# Antibody Fv substitutions against an ACB domain-containing protein

The target is an ACB domain-containing protein from Metakinetoplastina.

Target sequence: MSSAQFEAATEFVRSLPKDGPVQLTDAEKLQFYALFKQATEGPVTDPQPWAVQLEKRSKWDARKAISDMSKEDAMKKYVELLVEKTANTANPWKPPQ

Starting Fv, numbered sequentially along each chain: VH: QVQLQQWGAGLLKPSETLSLTCAVYGGSLSDSDWSWIRQPPGKGLEWIGEIKPNGSANYNPSLKSRVTMSVDTSKNQFSLKVSSVTAADTAVYFCARPQGSLILLDVWGKGTTVTVSS VL: QSVLTQPPSASGTPGQRVSISCSGSSSILGDNYVWWYQQLPGTAPKLLIFGNNKRPSGVPDRFSGSKSGTSASLAISGLRSEDEADYYCAAVDTSIDVLVFGTGTKVTVL

A model of the two together, with the target as the first chain:
Amino acid sequence: MSSAQFEAATEFVRSLPKDGPVQLTDAEKLQFYALFKQATEGPVTDPQPWAVQLEKRSKWDARKAISDMSKEDAMKKYVELLVEKTANTANPWKPPQ
Amino acid sequence: QVQLQQWGAGLLKPSETLSLTCAVYGGSLSDSDWSWIRQPPGKGLEWIGEIKPNGSANYNPSLKSRVTMSVDTSKNQFSLKVSSVTAADTAVYFCARPQGSLILLDVWGKGTTVTVSS
Amino acid sequence: QSVLTQPPSASGTPGQRVSISCSGSSSILGDNYVWWYQQLPGTAPKLLIFGNNKRPSGVPDRFSGSKSGTSASLAISGLRSEDEADYYCAAVDTSIDVLVFGTGTKVTVL
């Protein structure tokens, strides 16, 4: 799995139109976020936020759940997830060769 | 399956310290944050604060100067103290669990009635 | 102190629809989720609605929630005598990281 494919995948996700054919749920957005952070920064090191800090807590918990994953595996999973989530849309994405 | 059992002194005089304890059954205190909520007679609910298993606490600013929460992970218990009580502290006090990464108070203790005499 | 305002009471006859409003400042109800709790007399509150409009398992679909801007609403359709209770909205005031409960609404079934 190449880092060029991961970079292309992250660019596609960042460029998604708000009203376009690919619509991600909040849960899916958290999955992409956590995989991106694991791939680029590794395991989360910050303390767990308070339960009342809803957005920060959700992001932290999503990163913590995959903290044992290698950076390479996180890149691979990010690419695979994007292929899977776009396959049945009007704008399917495939990794570059 | 998680259950909360709570206890503490129910009748206090003004200026005394309220002290309540909540024991966790069917789960580990280390797996979650924990909360205290109170309800004055005939009134609504007031969130007192939350505490992490490591002992760090986040308190409602309206009570912060008088409130201390603590944990005892070896006993699977957490506690609330409210100093310098007045009649305004008369309420039913509940312990509760905010579930996971969401603030869903899905498990509640049965409540402890605390009366501060005049 | 942060406030979520509800009407103090609401009533209906069996089978009617009752709606309860919940309003607050943008720091409490702007982009923040709303929860609803039901409290039967003499009991601890029970979670009724979370995430503005989602029902936990075991909550009948005649309970529904909605949120728009700085206002939220709980609706009870097909009102039943067992729905007589106090109802509280709840949300986080993100400016101070505090869970805030609404002022409460007593629902009476006539």

All structures and binding effects here are computed predictions, not measurements.

## The VH polar contacts and neighbouring loops

The VH E50Y and VH K52S substitutions, both in CDR-H2, are predicted to leave the Fv far less able to bind than the starting design, which remains the baseline. VH E50 hydrogen-bonds to the backbone of target A51 and V52 and packs against target W50 and A51. VH K52 bonds to the backbone of target Q48 and also lies against target W50. The mutant cannot be placed reliably on the target, perhaps because a bulky tyrosine and a short serine cannot reproduce these bonds.

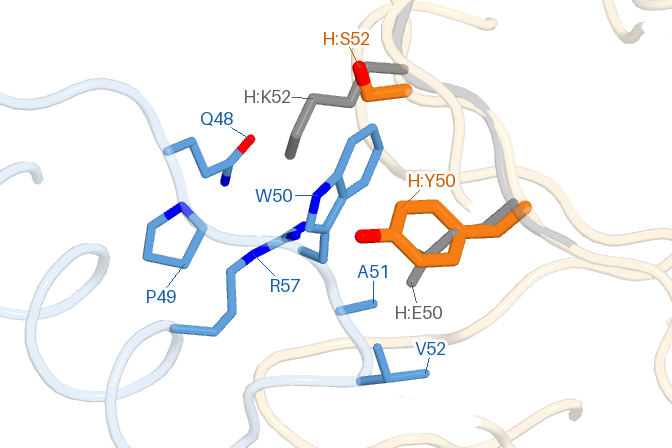
VH E50Y and VH K52S overlaid on the baseline pose, with old side chains in gray, new ones in orange, and target Q48 to V52 and R57 in blue. These views use one predicted model apiece and draw its polar contacts as dashes; some don't hold up in repeat predictions, and the text doesn't count them.

The mutant with VH D33V and VL V92W is computed to underperform the baseline by a wide margin. In CDR-H1, VH D33 forms a salt bridge with target R57 and a hydrogen bond to the backbone of target A51, neither of which a valine side chain can make. In CDR-L3, VL V92 rests on target V52, where tryptophan may be too large. No dependable pose emerges, and either substitution could be responsible.

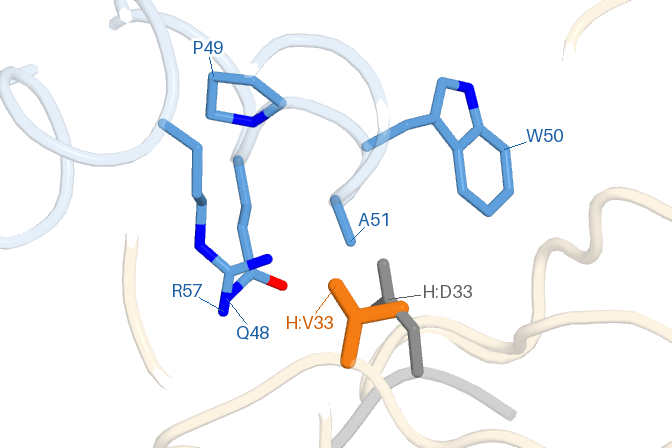
VH D33V with target Q48, P49, W50, A51 and R57.

Pairing VH E50V with VH S101I greatly hurts predicted binding. Valine removes the carboxylate that bonds to the target backbone, whereas VH S101 in CDR-H3 only grazes target R57, S58 and D61. The lost glutamate is therefore the likelier cause, although the mutant's own contacts are unresolved.

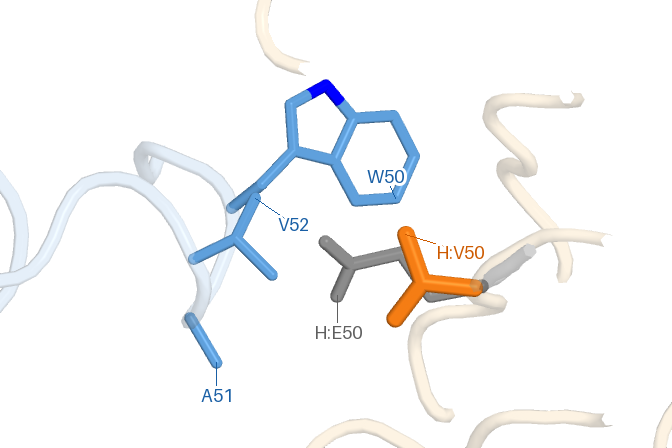
VH E50V with target W50, A51 and V52.

## CDR-H3 beside target L54

With VH I103L and VL G51L, predicted affinity rises, and this mutant becomes the baseline. VH I103 packs only against target L54, while leucine also reaches target A51 and V52, and nearby VH S101 gains contact with target S58. Leucine branches farther from the backbone, which may suit this nonpolar patch. VL position 51, in CDR-L2, has no lasting target contact before or after, but an indirect contribution cannot be excluded.

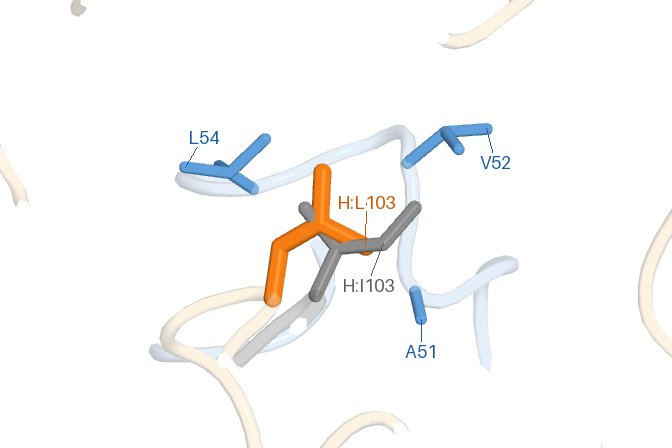
VH I103L with target A51, V52 and L54.

Carrying VH L103Y, the Fv is expected to bind about as well as the baseline, which keeps its leucine. Tyrosine makes no persistent contact with the target. VH S101 also loses its packing against target R57, while VH E50 gains packing against target V52. These contacts do not readily explain the tie, which suggests that the leucine's packing is not indispensable.

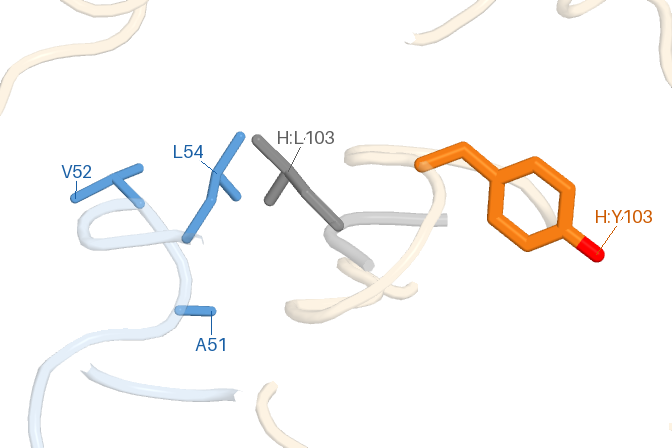
VH L103Y with target A51, V52 and L54.

Under VH L103I and VL Y33I, modelled affinity goes down, and neither substitution is kept. The restored isoleucine contacts target V52 and L54 but not A51, and VH S101 no longer packs against target R57. VL position 33, in CDR-L1, only brushes target L54 with either side chain. Isoleucine may fit VH position 103 less well than leucine or tyrosine, but the VL substitution could share the cost.

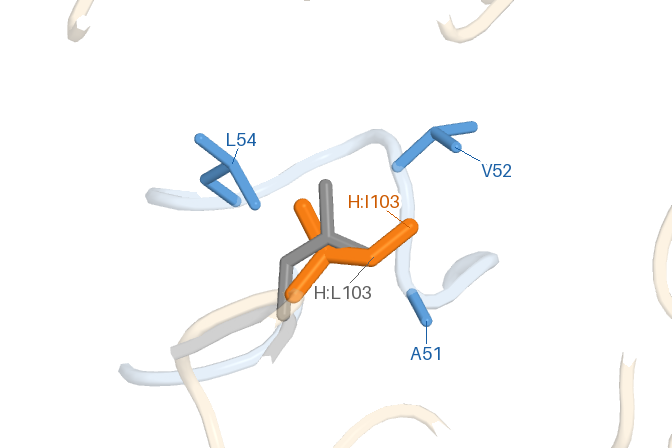
VH L103I with target A51, V52 and L54.

## The VH acidic residues and the VL edge

The single substitution VH E50F is predicted to leave the Fv far less able to bind. Phenylalanine cannot hydrogen-bond to the backbone of target A51 and V52, and the mutant has no well-defined binding mode. This isolates VH position 50 and suggests that an aromatic ring is a poor replacement for the carboxylate, even next to target W50.

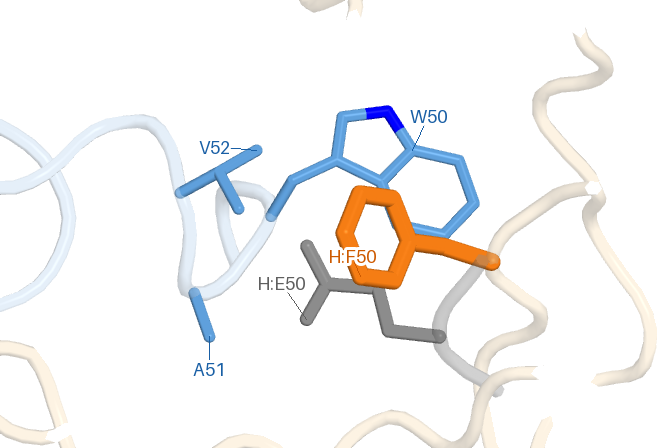
VH E50F with target W50, A51 and V52.

The combination of VH D33K and VL L99Q falls far short of the baseline in predicted binding. Lysine replaces the salt-bridge partner of target R57 with a like charge, while VL L99 in CDR-L3 has only a marginal contact with target V52 to lose. Charge reversal is a plausible cause, but the mutant's placement is too uncertain to confirm it.

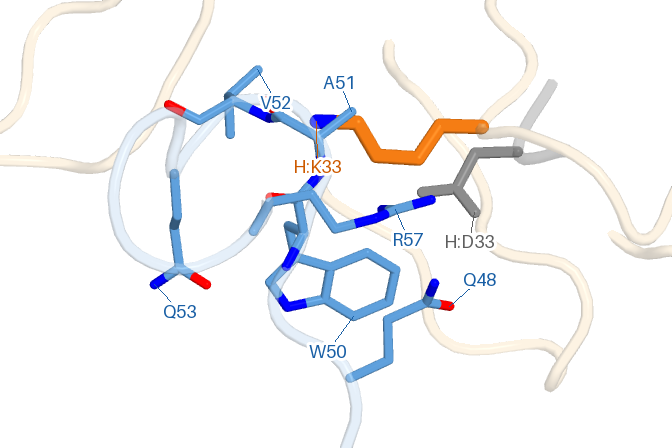
VH D33K overlaid on the baseline pose, with target Q48, W50 to Q53 and R57.

VL Y33N makes little difference to computed binding and is not adopted. The tyrosine only skims target L54, and asparagine has no stable target contact. Shortening this peripheral side chain appears to give up little.

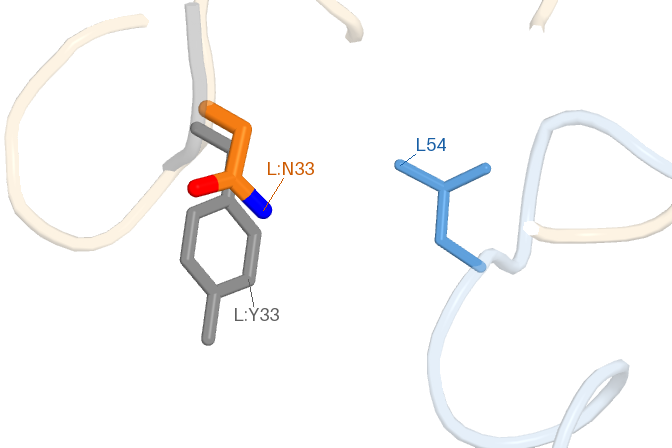
VL Y33N with target L54.

## The CDRs around target W50 and A51

When VH P98M modifies CDR-H3, predicted affinity rises, and the mutant becomes the baseline. Proline and methionine both pack against target A51, but the surrounding contacts shift. VH L104 gains contact with target A51 as VH L103 loses it, and VH S101 stops packing against target R57 and S58. A longer side chain or release of proline's backbone constraint may let the loop settle better, though the contacts alone do not explain the gain.

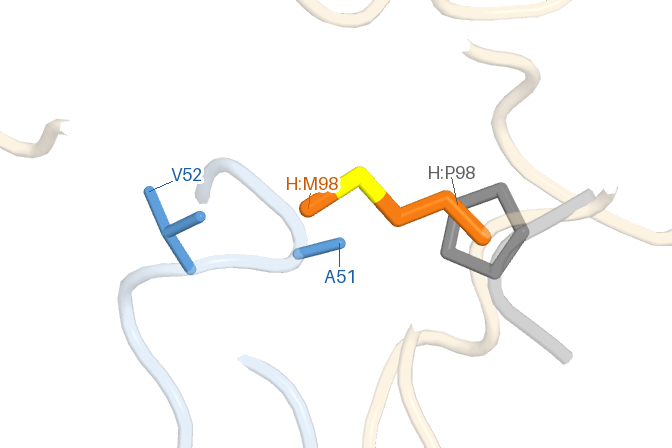
VH P98M with target A51 and V52.

Carrying VH K52Q, the Fv is expected to bind much like the baseline, so lysine stays. Glutamine preserves the hydrogen bond to the backbone of target Q48 and the contact with target W50. It trades packing against target Q48 for a bond to the backbone of target P49. A long hydrogen-bond donor seems sufficient here, with or without a charge.

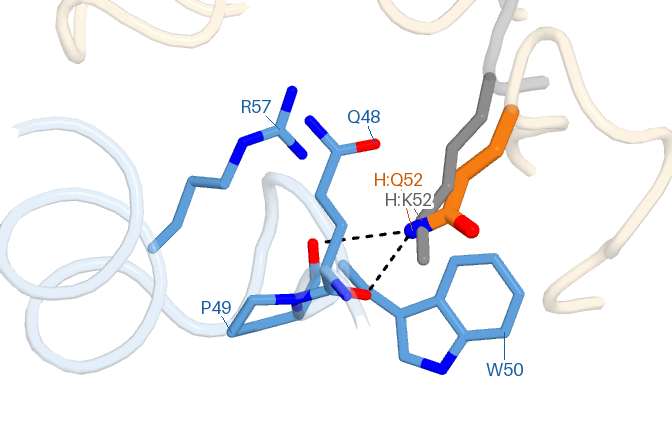
VH K52Q with target Q48, P49, W50 and R57.

Under VH N58D, in CDR-H2, modelled affinity holds roughly steady and the baseline is unchanged. Aspartate lies against target W50, as the similarly sized asparagine does. VH D33 and VH L104 lose packing against target A51, and VL D97 against target Q53, without evident cost.

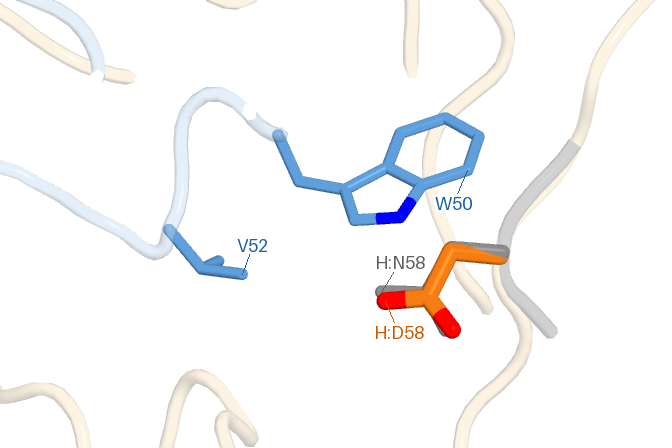
VH N58D with target W50 and V52.

Together, VH E50L and VH G100Q severely hurt predicted binding. Leucine is close to glutamate in size but lacks its hydrogen-bond acceptors. VH G100 in CDR-H3 lies just within reach of target A51, R57, S58 and D61, so adding a side chain could also crowd the interface or distort the loop. With no trustworthy pose for the mutant, both explanations remain inferences.

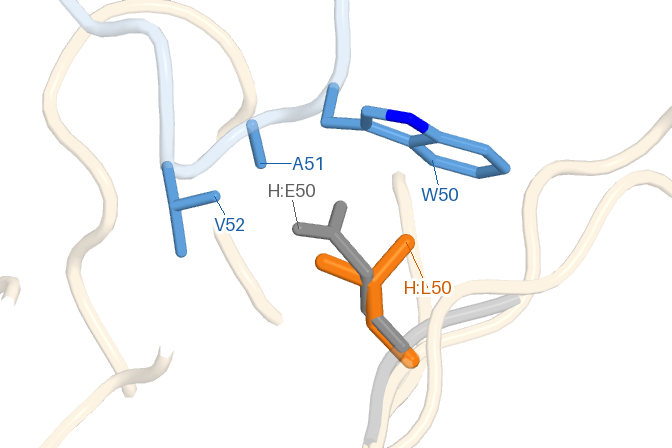
VH E50L overlaid on the baseline pose, with target W50, A51 and V52.

With VH S56T and VL D97K, predicted affinity stays about level, and neither is carried forward. In CDR-H2, the serine's packing against target W50 fades to a glancing contact with threonine. In CDR-L3, lysine still lies against target Q53 but lacks the aspartate's hydrogen bond to it. Unless the two substitutions offset each other, neither interaction appears critical.

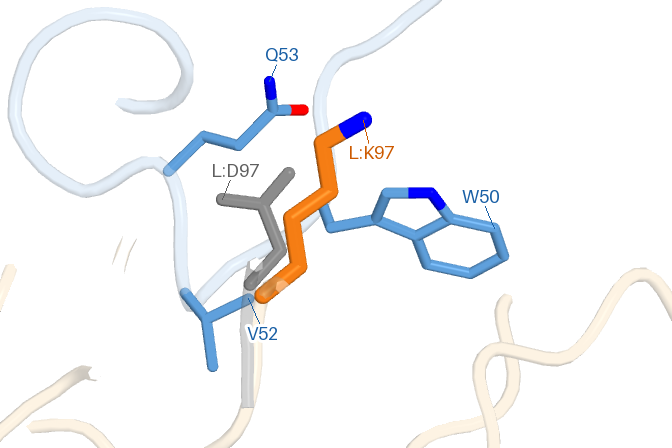
VL D97K with target W50, V52 and Q53.

Carrying VH N58L and VH M98L, the Fv is predicted to be a stronger binder than the baseline and replaces it. The positions keep their partners, target W50 and A51 respectively, and leucine plausibly suits both the indole ring and the small methyl group. VH S101 gains a hydrogen bond to target D61, and VH L103 gains packing against target A51 and V52. Meanwhile, VH D33 and VH L104 stop packing against target A51, and VL D97 against target Q53. The benefit cannot be assigned to either leucine alone.

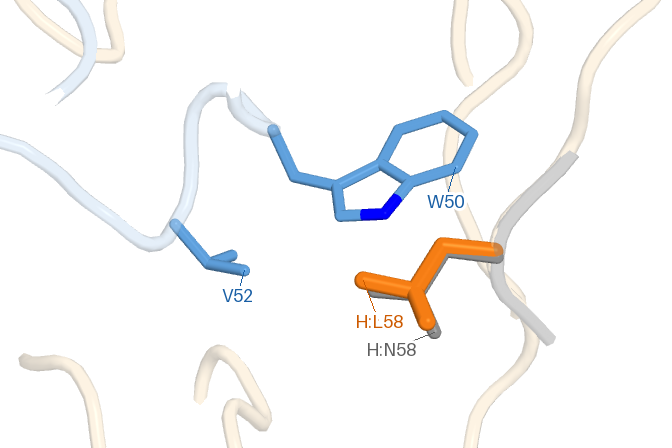
VH N58L with target W50 and V52.

Under VH L58R and VH S101D, computed affinity goes down, and the baseline stands. Arginine still contacts target W50, but aspartate loses the serine's bond to target D61, possibly because the two carboxylates repel. VH L103 loses packing against target A51 and V52, and VH K52 against target Q48. VH D33 regains packing and a backbone hydrogen bond at target A51, which apparently does not compensate.

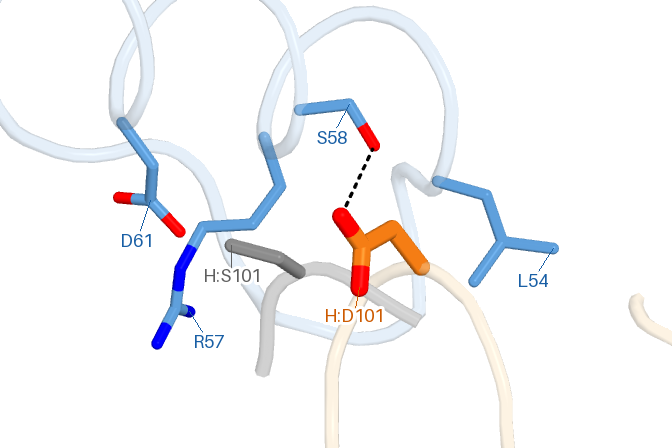
VH S101D with target L54, R57, S58 and D61.

The VH E50W and VH L58V substitutions are predicted to leave the Fv far less able to bind. Tryptophan puts a large ring where glutamate bonds to the backbone of target A51 and V52, and valine shortens the side chain facing target W50. No reliable complex is modelled, as with every other mutant lacking VH E50, which points to that position as the main cause.

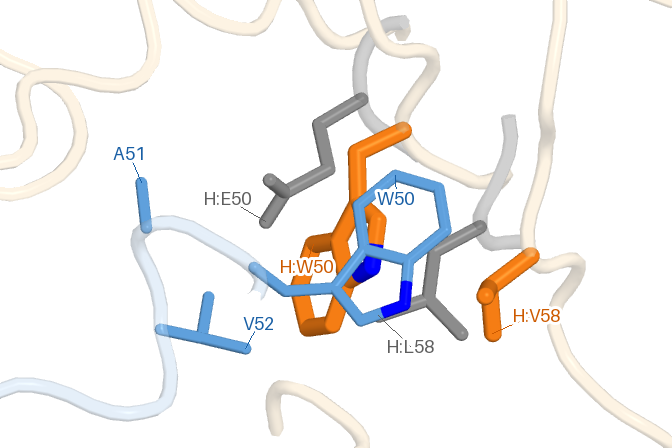
VH E50W and VH L58V with target W50, A51 and V52.

## The whole interface

The best design carries VH N58L, VH P98L, VH I103L and VL G51L relative to the start. Its predicted binding is far better than that of the starting Fv, and its interface is modelled with moderate confidence.

Final sequence: VH: QVQLQQWGAGLLKPSETLSLTCAVYGGSLSDSDWSWIRQPPGKGLEWIGEIKPNGSALYNPSLKSRVTMSVDTSKNQFSLKVSSVTAADTAVYFCARLQGSLLLLDVWGKGTTVTVSS VL: QSVLTQPPSASGTPGQRVSISCSGSSSILGDNYVWWYQQLPGTAPKLLIFLNNKRPSGVPDRFSGSKSGTSASLAISGLRSEDEADYYCAAVDTSIDVLVFGTGTKVTVL

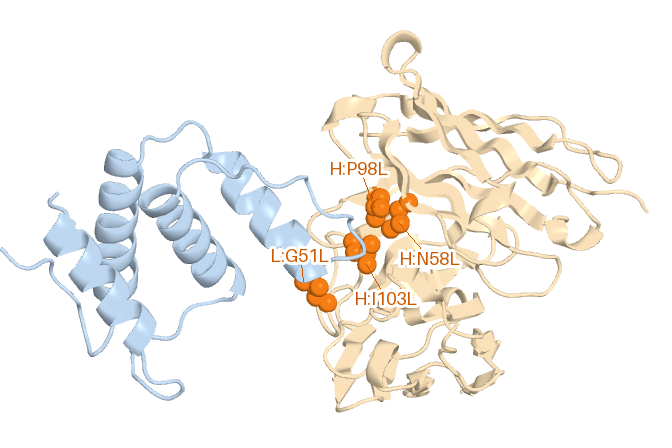
The final complex, with the target in pale blue, the Fv in pale orange and side chains that differ from the start as orange spheres.

The predictions favor a binder that holds the target's Q48 to Q53 loop by its backbone and surrounds its side chains with nonpolar groups. The clearest requirement is VH E50, which bonds to the backbone of target A51 and V52. An acidic VH D33 opposite target R57 is also favored, although it is only ever replaced alongside another residue. VH position 52 accepts a long hydrogen-bond donor, either lysine or glutamine.

Around these polar contacts, the favored combination places leucine at VH 58 against target W50, at VH 98 against target A51, and at VH 103 against target A51 and V52. Each leucine enters as part of a pair, and the only isolated gain is methionine over proline at VH 98. VH W47 and VL V92 cover target V52, VL Y33 and VL W35 meet target L54, and the small, neutral VH S101 bonds to target D61. VH 56, VL 33 and VL 97 appear to tolerate some variation.

The predictions argue most strongly against aromatic or aliphatic replacements for VH E50. On the evidence of paired substitutions, they also disfavor removing or reversing the charge at VH 33, placing an acid at VH 101 near target D61, and returning to isoleucine at VH 103.